The starting design was an 81-residue, four-helix minibinder against the bacterial HTH-type transcriptional regulator Xre.

Target sequence, possibly one domain of the protein: MENYRKNANIQIGKRLREARNNLGRTQAEIAASFGVSEEHYRKYESGATGLSADKILILYHEYGVDPTYLITGSCLKNDFDVDYYIANCSKEQKDAFVDRVLAFISRMVKK

Starting binder sequence: SPLNPAEEKVAAALVRRLAYLAGKMYAGLDADEELEDLFATVEEDGLERVFAHAVALFLKEQGSSISTVQDVLDEAARRHN

The predicted pose of the binder on its target:
């Protein structure tokens, strides 16, 4: 069954196109970095061809495109659940953070 | 003195930044440099008064008895004077 692979390639291709547009780059520029024709590159963005690991590394190294986001749609580095930890932290953790902030305010006022 | 609408938008952004950094530290992640960068930006941009309002709002949303700017200033003085 190829349906989940096709859907994954389509979603990765969409995120690749999004990333390229956000970077202000042309398809020709990234195709050149991949060492492929612009026509072949368009197959990556459409999802007709699956993006290989070496192309993902080129995107990361040369353009700063996050491989985890590209592959999964999730930003793992920034994808922790802030609300969970705020709701579930210890009193000691809360007090430590508050103390850091109030120390700054104290220094700020003394000036 | 109350915030004007532009200052309220800045305070709301600062509340979100405080919540993010708090959550990051509660998760055991390193946020020390980011927090010090925030403090430096507050000083450089002259946002001290707006920041005090943001801290009060952040703590109020956390259910703290510290919920006004005066409460924030009083507690800072009590802990660090």
């Amino acid at each position: 069954m190829e349906n989940y692979r096709k859907n994954a390639n389509i979603q990765i291709g969409k995120r690749l196109r999004e990333a390229r547009n956000n970077l202000g780059r042309t398809q020709a520029e990234i195709a050149a970095s991949f060492g492929v024709s612009e026509e072949h590159y368009r197959k990556y963005e459409s999802g007709a061809t699956g993006l290989s690991a070496d192309k993902i590394l080129i995107l990361y190294h040369e353009y700063g495109v996050d491989p985890t986001y590209l592959i999964t749609g999730s930003c793992l580095k920034n994808d922790f659940d802030v609300d969970y930890y705020i709701a579930n932290c210890s009193k000691e953790q809360k007090d430590a953070f508050v103390d850091r902030v109030l120390a700054f305010i104290s220094r700020m006022v003394k000036k | 003195s109350p915030l004007n609408p532009a200052e309220e938008k800045v305070a709301a952004a600062l509340v979100r930044r405080l919540a993010y950094l708090a959550g990051k530290m509660y998760a055991g992640l390193d946020a020390d440099e980011e927090l010090e960068d925030l403090f430096a930006t507050v000083e450089e941009d002259g946002l001290e008064r707006v920041f005090a309002h943001a801290v009060a709002l952040f703590l109020k949303e956390q259910g703290s008895s510290i919920s006004t700017v005066q409460d924030v200033l009083d507690e800072a003085a009590r802990r660090h004077n």

The binder lay along the target's C-terminal helix, its helices 2 to 4 covering a hydrophobic face formed by target F97, V101, L102, F104, I105 and M108. Salt bridges to target D99, R100 and K111 lined the edges. Helix 1 reached target F80 and set binder Y26 among target Y85, I86, C89, Q93, K94 and F97. All structures and outcomes here are predictions, with no affinity measurements behind them.

## Mutant 1: position 22

The first substitution was A to V at position 22, where helix 1 rested on target F97. It scored below the starting design. Valine still met F97, but the pose shifted: binder L21 reached F97, while binder Y26 lost target I86 and its backbone hydrogen bond to target Q93. The branched side chain may have been too bulky here.

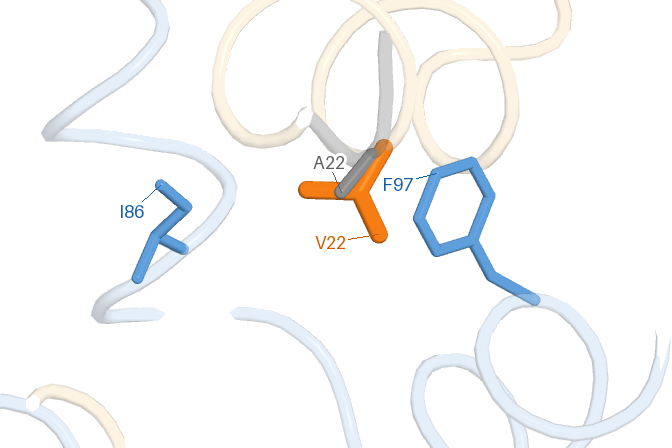
A to V at position 22 near target I86 and F97, overlaid in the new pose, with the old side chain gray, the new one orange and target residues blue. Throughout, dashed lines are the polar contacts of just the one model drawn; a bond that most other predictions lack is treated as absent in the text.

## Mutant 2: positions 36, 48 and 72

This mutant combined E to G at position 36, E to S at position 48 and V to E at position 72. The old residues had, respectively, formed a salt bridge with target R100 and touched target M108 and I105. The result was a predicted loss. No reliable pose emerged, so contacts could not explain it, though glycine can loosen a helix and glutamate suits hydrophobic surfaces poorly.

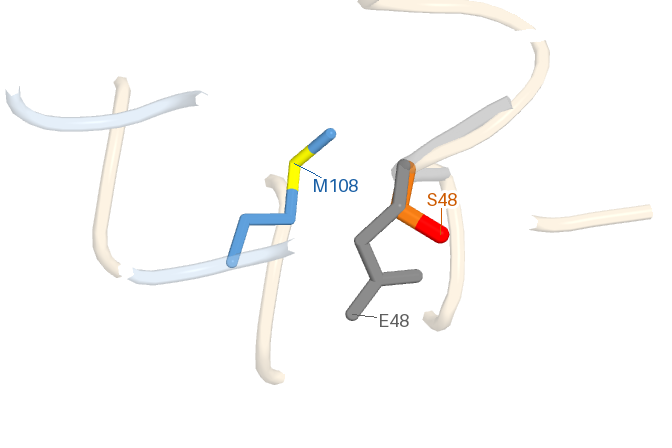
E to S at position 48 beside target M108, with the mutant laid onto the earlier pose.

## Mutant 3: positions 25, 30 and 52

M to Q at position 25 came with D to N at position 30 and A to L at position 52. Only the methionine had a steady partner, target F97. The mutant scored above the start and became the working design. Q25 kept F97, binder L21 joined it there, and N30 made no lasting contact. From helix 3, L52 reached target I105 and M108, a plausible but unisolated source of the gain.

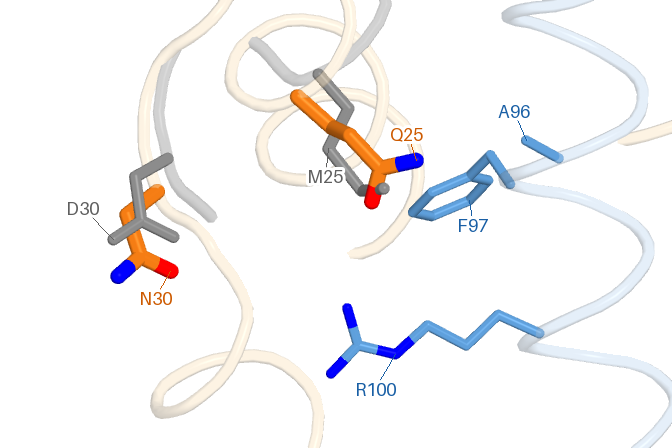
M to Q at position 25 and D to N at position 30, with target A96, F97 and R100.

## Mutant 4: positions 24, 26 and 32

Next came K to A at position 24, Y to R at position 26 and D to T at position 32. The lysine had touched target F80, the tyrosine had filled the pocket between target Y85 and F97, and the aspartate had paired with target R100. A large predicted loss followed. In a shifted pose, A24 and R26 only grazed the target, although T32 hydrogen-bonded to R100. Losing the aromatic ring probably contributed.

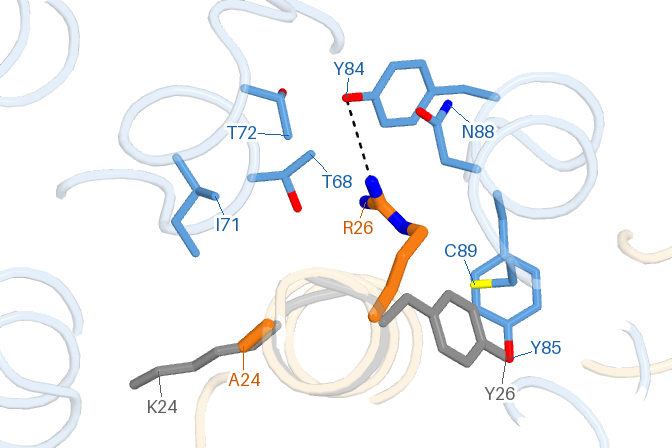
Y to R at position 26 and K to A at position 24, overlaid in the new pose near target I71, Y84, Y85 and C89.

## Mutant 5: position 55

V to S at position 55 replaced a helix 3 residue lying against target V101 and I105. It scored about level with the working design and was not kept. Serine only brushed those residues, and binder F39 lost V101, suggesting that this packing was dispensable.

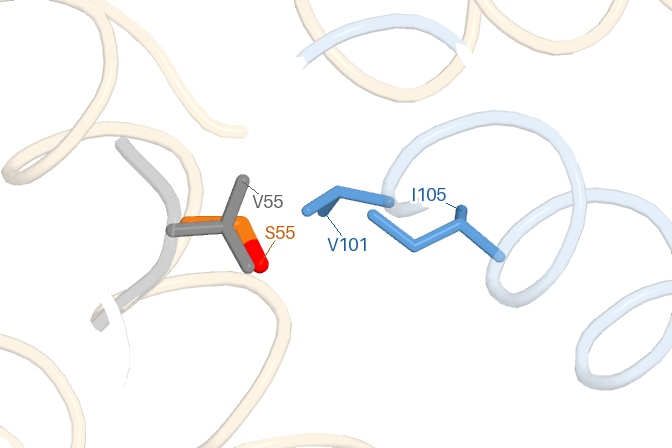
V to S at position 55, with target V101 and I105.

## Mutant 6: position 19

In helix 1, A to R at position 19 lengthened a side chain that had scarcely reached target V82. This brought a predicted gain and was carried forward. Arginine formed a salt bridge with target D83 and lay against target I86, so both its charge and its aliphatic stem probably helped.

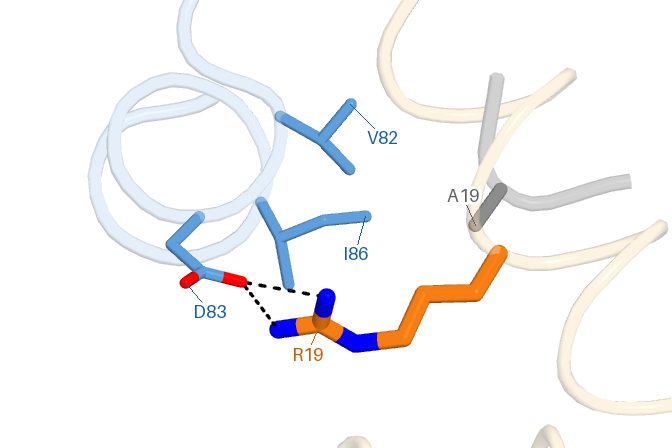
A to R at position 19, with target V82, D83 and I86.

## Mutant 7: positions 23 and 31

G to A at position 23 was paired with A to I at position 31. The glycine had skimmed target F80, Y85 and I86, while the loop alanine had no steady partner. The pair scored above the working design, and both were kept. A23 settled against target F80, V82 and I86, and I31 met target F97 as binder L35 left it. Either added hydrophobic contact could have helped, as could alanine's preference for helices.

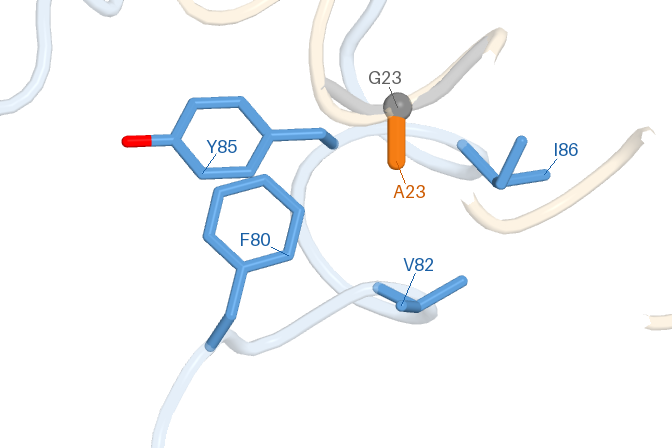
G to A at position 23, overlaid in the new pose with target F80, V82, Y85 and I86.

## Mutant 8: positions 24 and 51

K to N at position 24 and F to P at position 51 replaced a lysine on target F80 and a ring against target V101, F104 and I105. The mutant scored far below the working design. The binder adopted a different pose, with N24 grazing target Y84 and P51 lacking steady contact. Proline likely disturbed helix 3 as well as removing the ring.

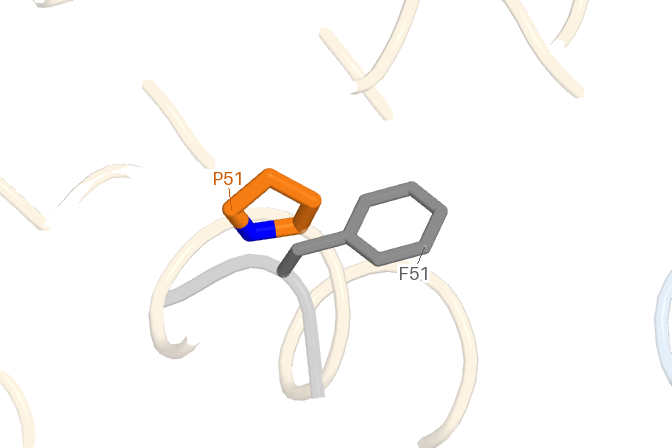
F to P at position 51, overlaid in the new pose, with no target residue near enough to draw.

## Mutant 9: positions 23, 25 and 75

The substitutions were A to I at position 23, Q to F at position 25 and E to W at position 75. A23 had touched target F80, V82 and I86; Q25 had touched target F97 and hydrogen-bonded to R100; E75 had rested on target L102. The predicted loss was large. I23 now met target V82 and Y85, F25 met A96 and F97, and W75 met V98 and L102. However, binder R19 lost its salt bridge, and binder L18 and Y26 lost F97, suggesting that added bulk displaced helix 1.

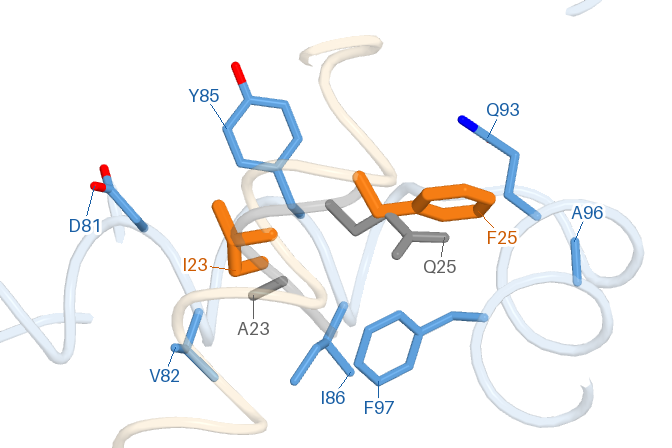
Q to F at position 25 and A to I at position 23, near target V82, Y85, A96 and F97.

## Mutant 10: positions 45 and 80

D to E at position 45, which had no steady contact, accompanied H to F at position 80. The histidine had hydrogen-bonded to target D99 and touched L102 and A103. The prediction hardly moved, and neither substitution was kept. E45 stayed off the interface, while the new ring lay against target D99, L102, A103 and S106, perhaps offsetting the lost hydrogen bonds.

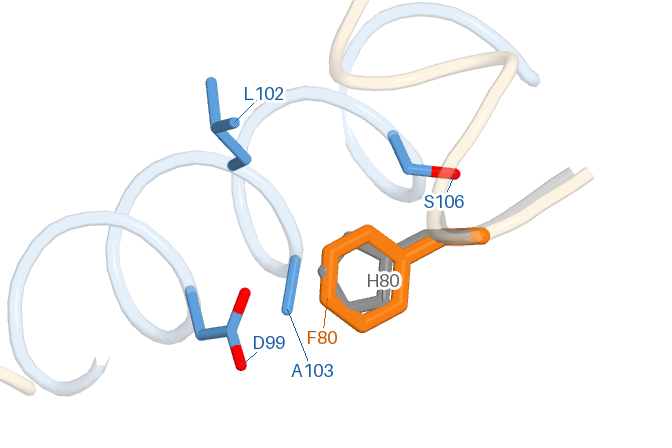
H to F at position 80, with target D99, L102, A103 and S106.

## Mutant 11: position 29

L to Q at position 29 altered a loop residue resting on target Y69. It scored about the same, leaving the working design unchanged. Glutamine kept Y69 and added a backbone hydrogen bond to target N22, so this site apparently tolerated either chemistry.

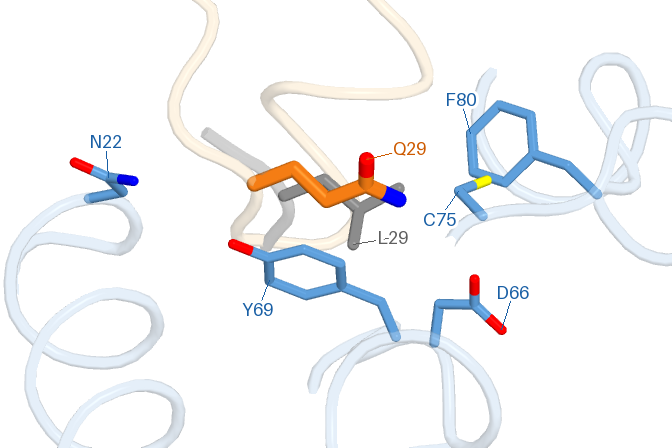
L to Q at position 29, near target N22, D66 and Y69.

## Mutant 12: positions 20, 21 and 51

This mutant carried Y to F at position 20, L to E at position 21 and F to I at position 51. Y20 had touched target F80, L21 target F97, and F51 target V101, F104 and I105. It scored far below the working design. Without a trustworthy pose the cause stayed uncertain, though a charge beside F97 and the missing ring at 51 were both candidates.

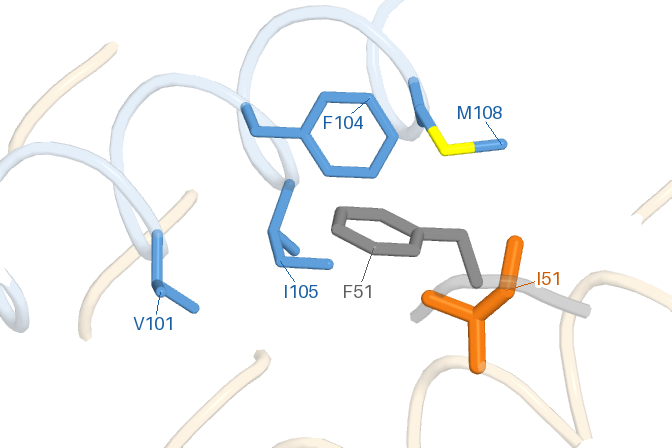
F to I at position 51, with target V101, F104, I105 and M108.

## Mutant 13: position 27

A to I at position 27 changed the end of helix 1, where alanine touched target F80 and Y85 and shared a backbone hydrogen bond with target D66. A predicted loss resulted. Isoleucine kept both aromatic partners but not the hydrogen bond, and binder Y26 lost target Y85 and F97, probably through crowding.

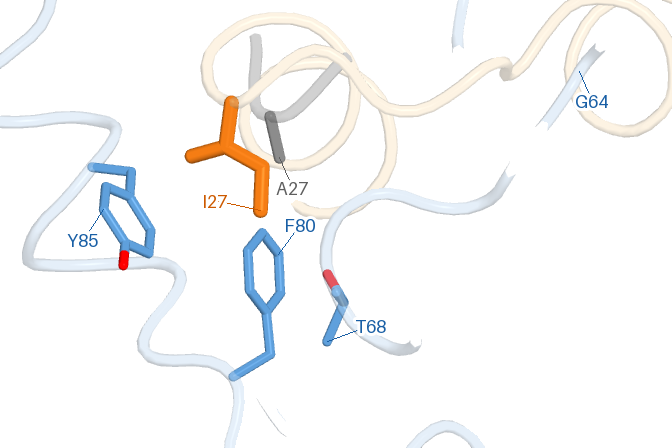
A to I at position 27, with target G64, T68, F80 and Y85.

## Mutant 14: positions 25 and 36

Q to I at position 25 was combined with E to F at position 36. The glutamine had engaged target F97 and R100, while the glutamate by now only grazed target R107. Together they gave a large predicted loss. I25 kept F97 without the R100 hydrogen bond, F36 found no steady partner, and binder L18 lost F97. The missing bond may have mattered, but these modest changes did not fully explain the drop.

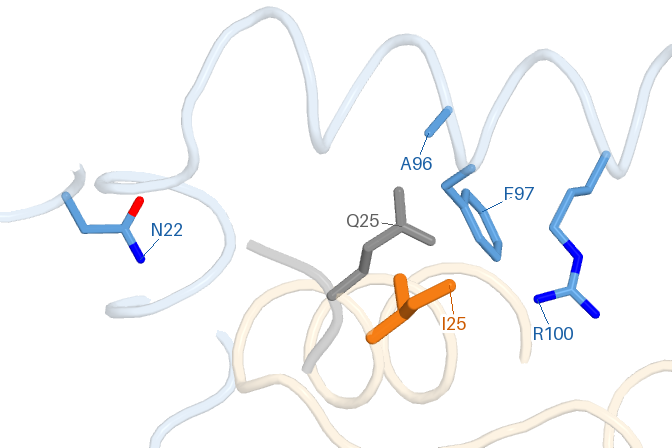
Q to I at position 25, with target N22, A96, F97 and R100.

## Mutant 15: positions 19, 23 and 30

R to A at position 19, A to G at position 23 and N to D at position 30 restored starting residues. R19 had engaged target D83 and I86, A23 had touched target F80, V82 and I86, and N30 had brushed target E18 and N22. The mutant scored below the working design. A19 and G23 made only glancing contacts and D30 no steady ones, consistent with a useful role for the salt bridge and snug helix 1 packing.

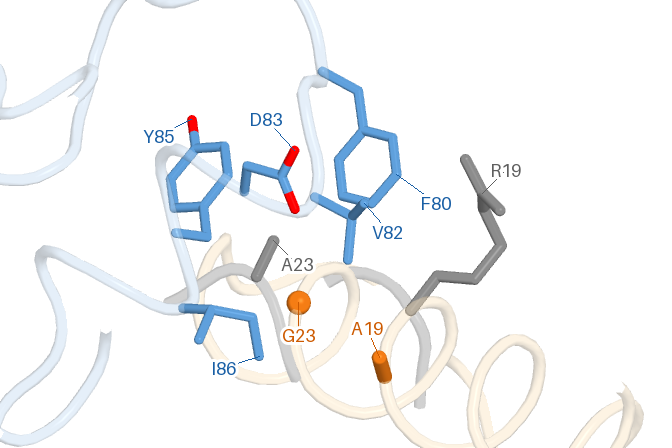
A to G at position 23 and R to A at position 19, near target F80, V82, D83 and I86.

## Mutant 16: positions 32, 51 and 80

D to Y at position 32 came with F to E at position 51 and H to L at position 80. On the target, the aspartate had paired with R100, the phenylalanine had covered V101, F104 and I105, and the histidine had engaged D99, L102 and A103. The predicted loss was large. The pose shifted, leaving Y32 grazing R100, E51 on target A53 and L80 on target S106, while binder V42 and E43 lost F104. A charge facing the hydrophobic patch was a likely contributor.

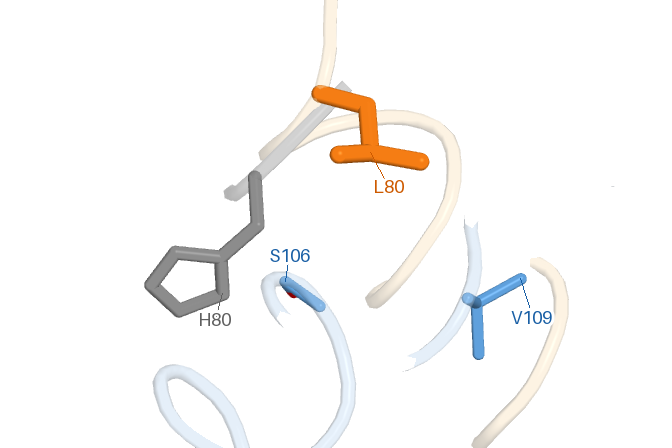
H to L at position 80, overlaid in the new pose with target S106 and V109.

## Mutant 17: position 80

H to F at position 80 was now made alone, replacing the histidine bonded to target D99. It scored about even with the working design and was not adopted. The ring again covered target D99, L102, A103 and S106, and binder L29 gained target F80. Packing seemed able to stand in for hydrogen bonding here.

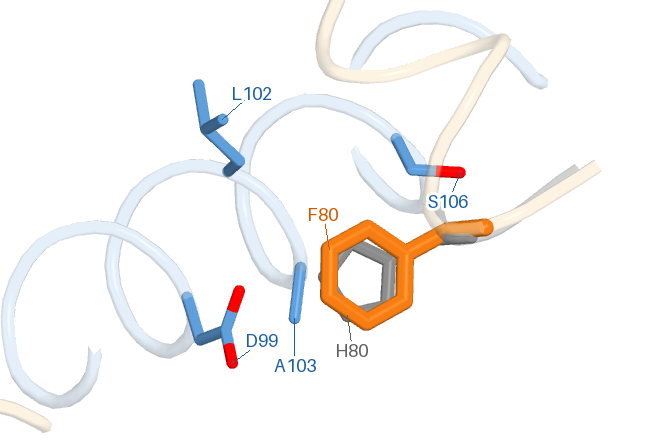
H to F at position 80 alone, with target D99, L102, A103 and S106.

## Mutant 18: positions 26 and 80

Y to W at position 26 and H to V at position 80 replaced the ring between target Y85 and F97 and the histidine on target D99, L102 and A103. This mutant scored far below the working design. W26 kept the pocket contacts and added a hydrogen bond to the backbone of target Q93, whereas V80 merely skimmed target S106. Valine may have been too small to compensate as phenylalanine had, although a cost from tryptophan could not be excluded.

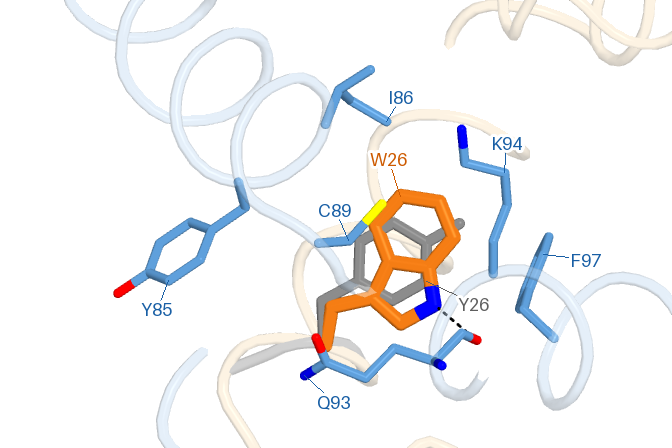
Y to W at position 26, overlaid in the new pose near target Y85, I86, Q93 and F97.

## The final design and the target's preferences

The best design was mutant 7, which scored far above the start with a confidently predicted interface. It carried the new residues R19, A23, Q25, N30, I31 and L52.

Final binder sequence: SPLNPAEEKVAAALVRRLRYLAAKQYAGLNIDEELEDLFATVEEDGLERVFLHAVALFLKEQGSSISTVQDVLDEAARRHN

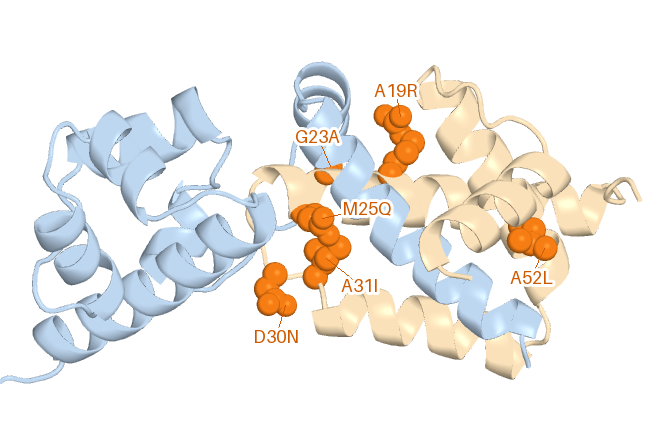
The final complex, with the target pale blue, the binder pale orange and side chains that differ from the start as orange spheres.

The predictions favored a closely fitted helix 1, with alanines at binder positions 22, 23 and 27, tyrosine at 26 in the pocket between target Y85 and F97, and arginine at 19 opposite target D83. That arginine was the only gain traced to a single substitution. They also favored hydrophobic cover of the target's last helix: binder L18, L21 and I31 around target F97, F51 on target V101, F104 and I105, and L52 on target I105 and M108. Polar Q25 and D32 suited target R100, and binder position 80 accepted either histidine or phenylalanine. Positions 29 and 55 tolerated polar replacements.

The predictions disfavored branched side chains at binder positions 22 and 27, and probably 23. Every mutant that replaced Y26 or F51 showed a large predicted loss, and those placing glutamate at hydrophobic contacts also scored lower, although all of these carried other substitutions too.